# A nanobody against a RelE/ParE family toxin

The site posed a problem of mixed chemistry: aromatic and aliphatic side chains, spread over helices and a short strand, lay among charged ones. A binder had to cover the nonpolar surface without stranding those charges away from water or a partner. The target was a type II toxin-antitoxin system RelE/ParE family toxin from Mucilaginibacter, possibly a single domain of it, and the binder was a 122-residue nanobody.

Target sequence: MDEFEIFWSDEARKTFVEVIEYLEYKWTIKEINDFISRTDSILIKIRTNPFLFQQHKNDPSIRQAVLHPNVSLLYRVTDDQKIIFLLTFWDNRQDSERLKIE

Starting nanobody: QVQLQESGGGLVQAGGSLRLSCAAAGRTRFLRTMGWFRQAPGKEREFVGTMNLRDGSTYYADSVKGRFIISRDNAKNTVYLQMNSLKPEDTAVYYCAASYLYRKTGDEFLYWGQGTQVTVSS

All structures and outcomes here were computed, and none was tested experimentally. Numbering ran sequentially along each chain, not by an antibody scheme. Each round edited the best binder so far, called the reference, and was compared with it.

## CDR1 and CDR3 on the target helices

In round 1, Tyr102Asn and Glu108Ala in CDR3 were predicted to make binding stronger. Tyr102 had only grazed target Asp40, whereas Asn102 rested against it and hydrogen-bonded to it through the binder backbone. Position 108 traded a salt bridge with target Arg13 for packing against target Trp8, a natural partner for a methyl group. Binder Arg54 and the Phe109 backbone also gained hydrogen bonds, to target Asn33 and Arg13 respectively. Both edits were carried forward, their separate contributions unknown.

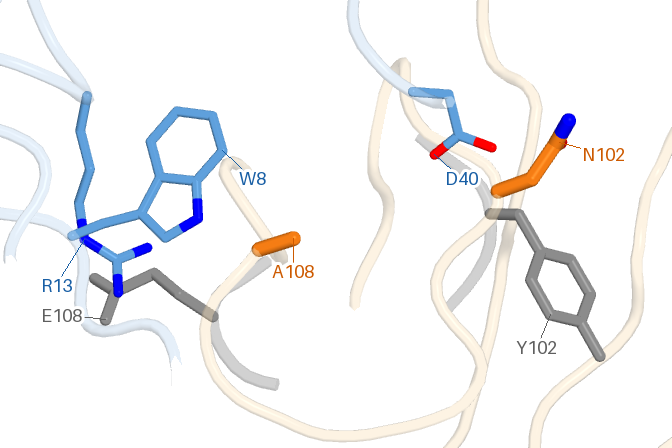
Glu108Ala and Tyr102Asn beside target Trp8, Arg13 and Asp40, with old side chains gray, new ones orange and target residues blue. Here and below, any dashes link polar atoms that lie close in one sampled model; the text follows the consensus of the predictions, so the two can differ.

Given Phe30Tyr, Arg32Asp and Asn102Gln in round 2, the binder was expected to bind far worse. No reliable pose emerged. In the reference's CDR1, Phe30 lay among target Glu24, Ile29, Ile32, Asn33 and Ile36, while Arg32 hydrogen-bonded to target Asn33 and Ser37. A hydroxyl among isoleucines, or a short acid near target Asp40, may have been costly.

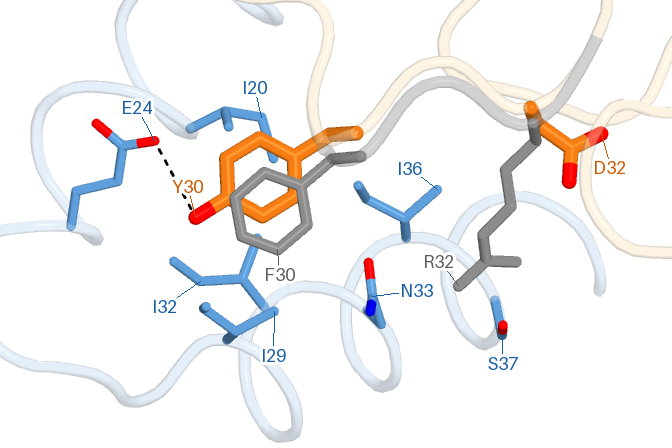
Phe30Tyr and Arg32Asp with target Ile29, Ile32, Asn33, Ile36 and Ser37.

For Arg29Val and Tyr100Trp in round 3, the predicted change in binding was a large decrease. Binder Arg29 had leaned on target Ile29, and Tyr100 on target Phe16 and Ile20. The variant could not be placed with confidence, so crowding by the larger indole remained only a possibility.

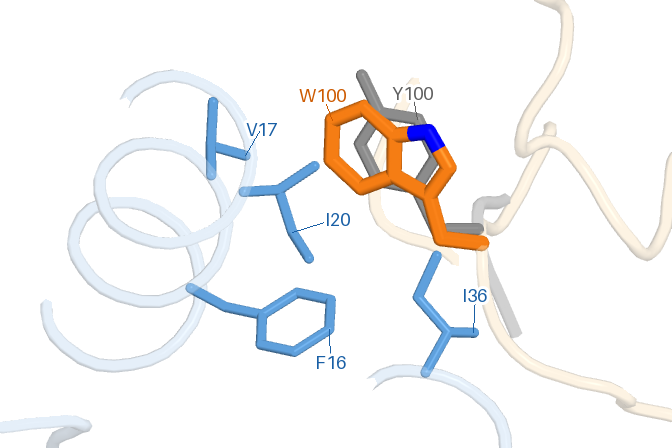
Tyr100Trp with target Phe16, Val17, Ile20 and Ile36.

Round 4 assessed Asn102Val, Arg103Leu and Phe109Arg, and the computed verdict was a loss. Leu103 removed a positive charge near target Arg47 and met target Leu43, both seemingly favorable changes. However, Val102 kept only the backbone bond to target Asp40, and Arg109 lost the backbone bond to target Arg13 while bringing a like charge near it. Binder Arg54 also released target Asn33.

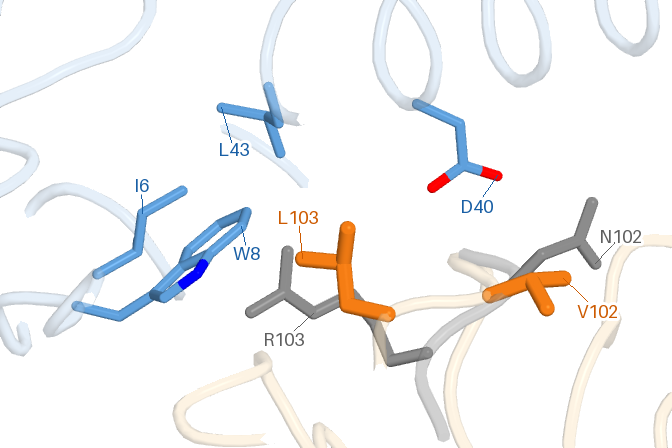
Arg103Leu and Asn102Val with target Ile6, Trp8, Asp40 and Leu43.

In round 5, Asn102His and Asp107Ser made predicted binding weaker. His102 held the backbone bond to target Asp40 without asparagine's packing. The backbone of binder Asp107 had bonded to target Arg13, but Ser107 found no lasting contact. The hydrogen bonds from binder Arg54 and Phe109 disappeared too, suggesting a shift that spread beyond the edited positions.

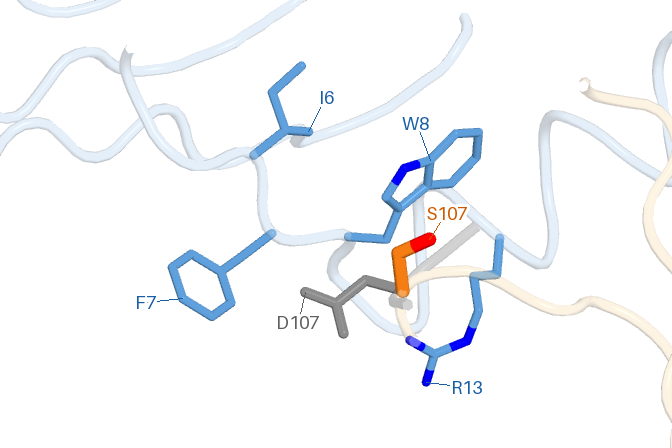
Asp107Ser with target Ile6, Phe7, Trp8 and Arg13.

With Arg29Gln and Tyr100Ile in round 6, the nanobody was expected to bind worse. Gln29 only skimmed target Ile29 and its neighbors. Ile100 still met target Phe16 and Ile20 and added Ile36, but binder Leu101 lost target Thr39, and binder Arg54 lost its bond to target Asn33. The extra nonpolar contact apparently did not offset the loosening around it.

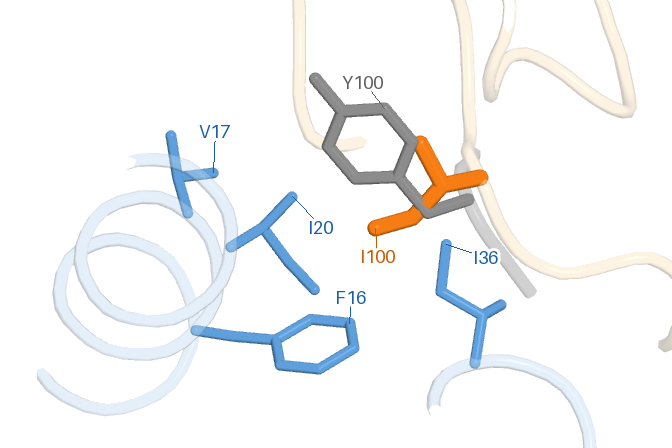
Tyr100Ile with target Phe16, Val17, Ile20 and Ile36.

The modelled effect of Leu101Ile and Phe109Glu in round 7 was a large decrease in binding, with no dependable pose. Binder Leu101 had fitted against target Trp8, Phe16, Thr39 and Asp40. Isoleucine branches closer to the backbone and may have fitted poorly, though replacing the ring at binder position 109 with an acid could also have been responsible.

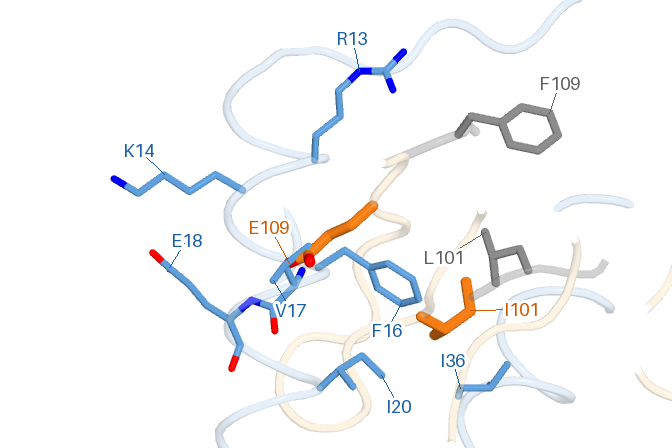
Leu101Ile and Phe109Glu, laid onto the reference pose, with target Arg13, Phe16, Val17, Glu18 and Ile36.

Round 8 tried Asn102Tyr and Asp107Gln, for a predicted loss. Gln107 gave up the backbone bond to target Arg13 and merely brushed target Glu5 and Ile6, while binder Leu101 slipped off target Thr39. The restored Tyr102 lost packing on target Asp40 but kept the backbone bond, which therefore did not require asparagine.

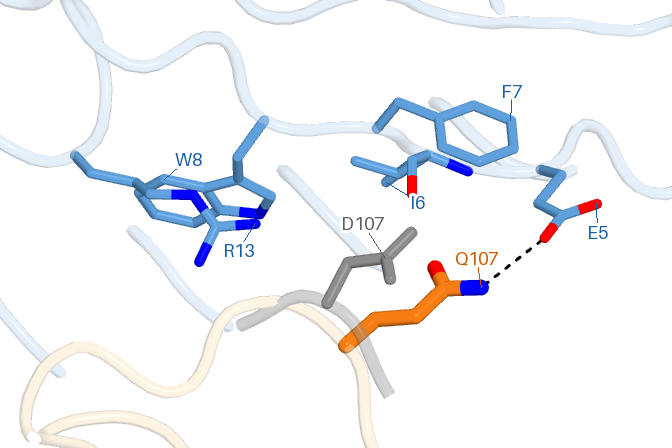
Asp107Gln with target Glu5, Ile6, Phe7, Trp8 and Arg13.

In round 9, Phe30Tyr and Tyr100Gly made modelled binding far weaker, and the binder's placement became uncertain. Glycine removed the ring that had covered target Phe16 and Ile20 and probably made CDR3 more flexible. Tyrosine again added a polar group to a largely nonpolar contact, but neither of its appearances isolated its effect.

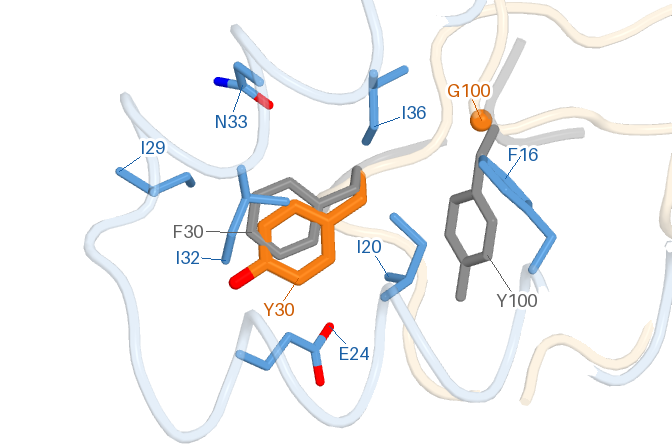
Phe30Tyr and Tyr100Gly with target Phe16, Ile20, Ile29, Ile32 and Ile36.

## Around target Arg13, the strand and the neighboring helices

Given Arg27Thr, Asp107Asn and Leu110Asn in round 10, the binder was expected to bind worse. In CDR1, Thr27 still touched target Glu24 but could not replace arginine's salt bridge. Leu110 had covered target Arg13 and Phe16, whereas polar Asn110 reached only target Val17. Binder positions 107 and 109 both lost their backbone bonds to target Arg13, and new packing between binder Tyr100 and target Val17 apparently fell short of compensating.

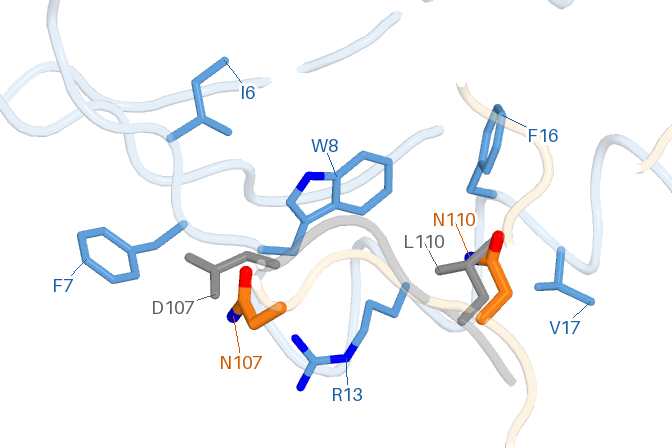
Asp107Asn and Leu110Asn with target Trp8, Arg13, Phe16 and Val17.

For Arg103Met, Asp107Ser and Phe109Met in round 11, the predicted change in binding was a large increase. Met103 removed the like charge near target Arg47 and settled on Ile6 in the target strand. Ser107 lay against target Phe7 and Trp8, hydrogen-bonded to the Trp8 backbone and kept its own backbone bond to target Arg13. Binder Arg32 gained a salt bridge with target Asp40, although Met109 scarcely reached target Arg13 and binder Gln1 lost its bond to target Glu21.

The same serine had found no stable partner in round 5, so its fit to the strand probably depended on its neighbors. All three edits entered the reference.

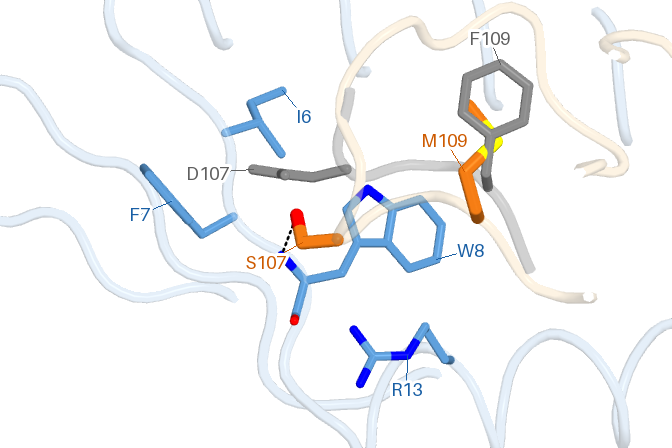
Asp107Ser and Phe109Met with target Ile6, Phe7, Trp8 and Arg13.

Round 12 assessed Phe30Arg, Leu101Met and Ser107Val, and the computed verdict was a heavy loss. No trustworthy pose was available to explain it. The edits put a charge where binder Phe30 had met the target's isoleucines, reshaped the side chain facing target Trp8 and Phe16, and removed the hydroxyl beside the strand. Any of these could have mattered.

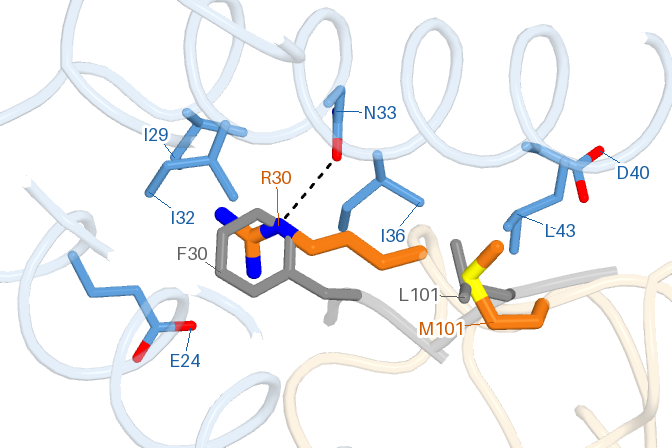
Phe30Arg and Leu101Met with target Ile29, Ile32, Ile36, Asp40 and Leu43.

In round 13, Phe30Pro, Tyr100Pro and Leu101Met were predicted to make binding far weaker, again leaving the pose unresolved. Two aromatic rings that had covered the target helices were gone. Proline also restricts the backbone and lacks an amide hydrogen, so both loops may have been distorted.

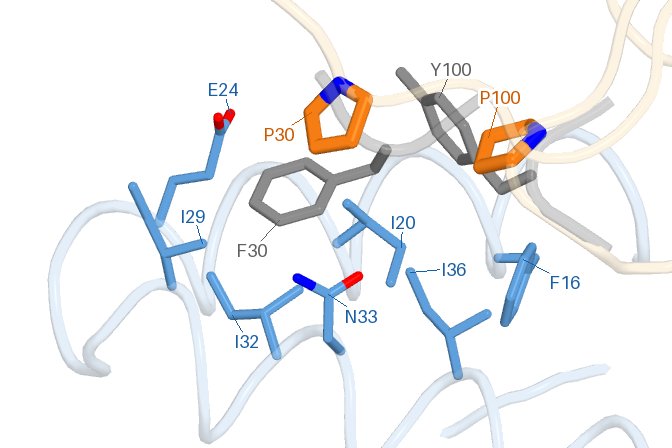
Phe30Pro and Tyr100Pro, laid onto the reference pose, with target Phe16, Ile20, Ile29, Ile32 and Ile36.

With Ser107Thr and Met109Tyr in round 14, the nanobody was expected to bind far worse. Thr107 kept a hydroxyl but sustained none of serine's contacts with target Phe7, Trp8 and Arg13. Tyr109, like methionine, only grazed target Arg13. The lost contacts suggested that threonine's extra methyl fitted poorly, although the tyrosine might also have displaced the loop.

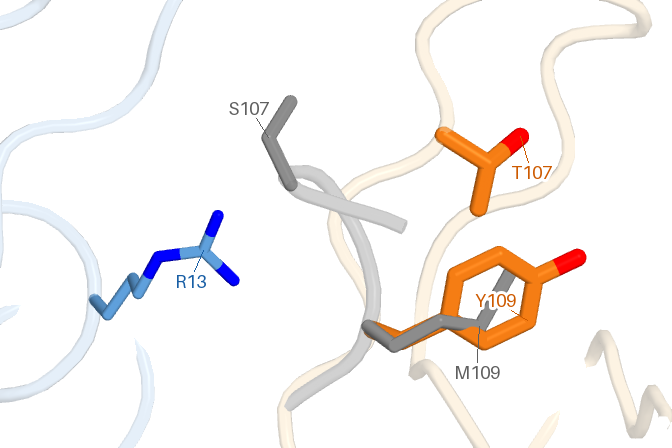
Ser107Thr and Met109Tyr near target Arg13, with the old binder laid onto the new pose.

## The acidic rim and the surface around target Trp8

The modelled effect of Arg27Ile and Tyr111Met in round 15 was a decrease in binding. Ile27 lay against target Glu21 and Glu24 with no charge to pair with them, and Met111 lost tyrosine's faint contact with target Val17. Binder Arg32 lost its salt bridge, and Ser107 much of its hold on the strand. New contacts from binder Gln1 to target Glu21, and from binder Thr105 to target Asp40 and Ile44, evidently did not compensate.

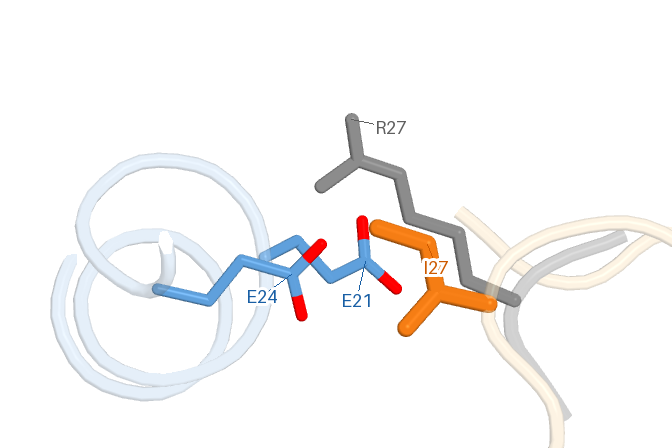
Arg27Ile with target Glu21 and Glu24.

Round 16 tried Gly106Arg and Leu110Phe, for a predicted gain. In the reference, Leu110 touched target Arg13 and Val17. Phe110 kept both and extended to target Trp8 and Phe16, although binder Tyr100 lost target Ile20. Position 106 had no persistent contact before or after. Added aromatic packing was thus the likelier explanation, but an indirect effect of Arg106 could not be excluded. Both edits were carried forward.

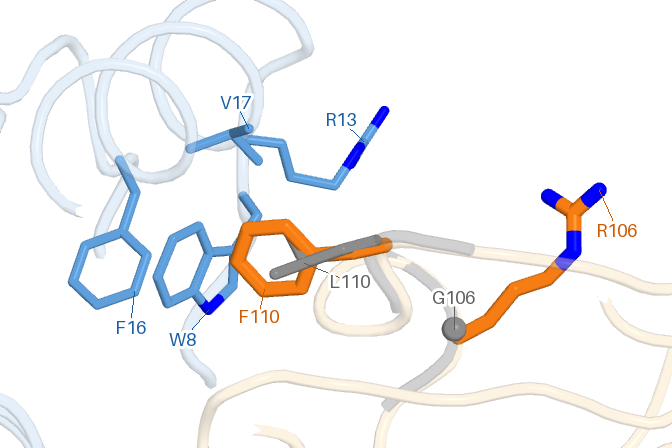
Leu110Phe and Gly106Arg with target Trp8, Arg13, Phe16 and Val17.

In round 17, Asn102Ser and Ser107Tyr made predicted binding weaker. Ser102 added a hydrogen bond to target Asp40, and binder Phe30, Met103 and Met109 gained contacts too. Tyr107, however, lay against target Glu5 and Phe7 without serine's packing or hydrogen bond at target Trp8, which binder Ala108 also left. A close approach to that tryptophan seemed to matter more than the additions.

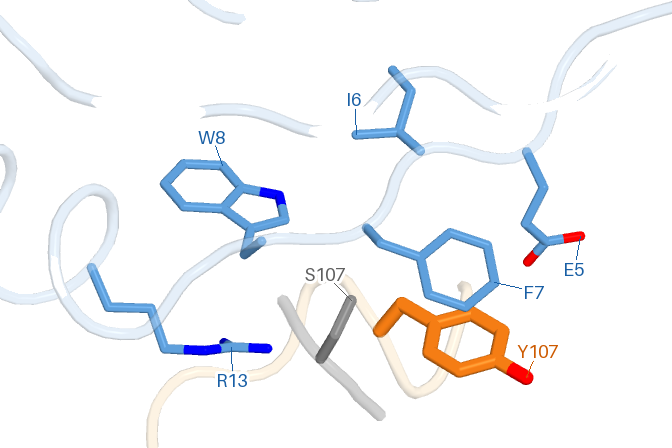
Ser107Tyr with target Glu5, Phe7, Trp8 and Arg13.

Given Leu101Val and Ser107Trp in round 18, the binder was expected to bind worse. The shorter Val101 retained target Trp8 and Phe16 but no longer reached target Thr39 and Asp40. Trp107 kept target Phe7 and the backbone bond to target Arg13 but, like tyrosine, lost target Trp8. Either change could have accounted for the result, and the reference stood.

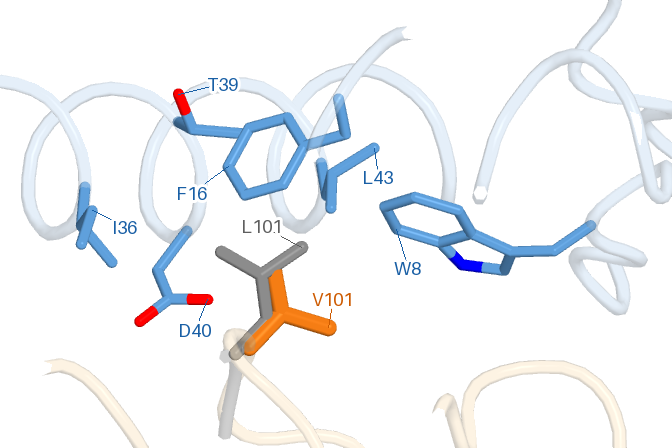
Leu101Val with target Trp8, Phe16, Thr39 and Asp40.

## The interface as a whole

The best design was the reference from round 16, predicted to bind far better than the start and modelled with a confident interface. It carried Tyr102Asn, Arg103Met, Gly106Arg, Asp107Ser, Glu108Ala, Phe109Met and Leu110Phe, all in CDR3.

Final nanobody: QVQLQESGGGLVQAGGSLRLSCAAAGRTRFLRTMGWFRQAPGKEREFVGTMNLRDGSTYYADSVKGRFIISRDNAKNTVYLQMNSLKPEDTAVYYCAASYLNMKTRSAMFYWGQGTQVTVSS

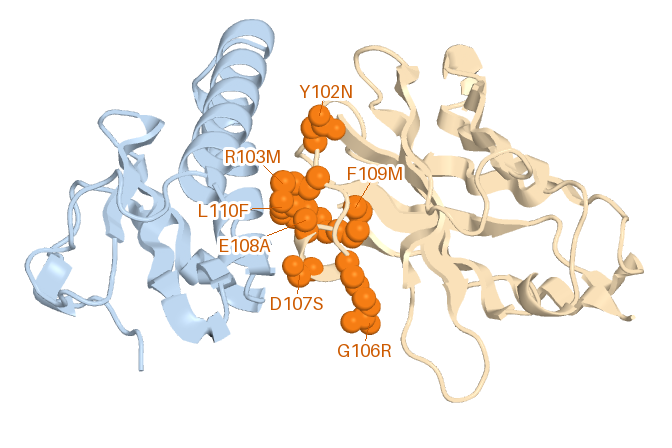
The whole final complex, with the target pale blue, the binder pale orange and side chains that differ from the start as orange spheres.

The predictions favored a nonpolar center made of binder Phe30 among the target's isoleucines, Tyr100 on target Phe16, Leu101 reaching from target Trp8 to Thr39, and Phe110 across target Trp8 and Phe16. Along the target strand, they favored uncharged methionine at binder position 103 and small residues at 107 and 108: serine to bond with the target backbone, and alanine to sit against target Trp8. Around this center, binder Arg27 paired with target Glu21 and Glu24, while binder Arg32 and the Asn102 backbone engaged target Asp40.

Because edits always came in groups, the case against any single substitution was an inference. With that limit, the predictions favored avoiding polar or charged groups at binder position 30, proline at 30 or 100, reshaped side chains at 100 and 101, loss of positive charge at 27 or 32, a polar residue at 110, and anything branched or bulky in place of Ser107.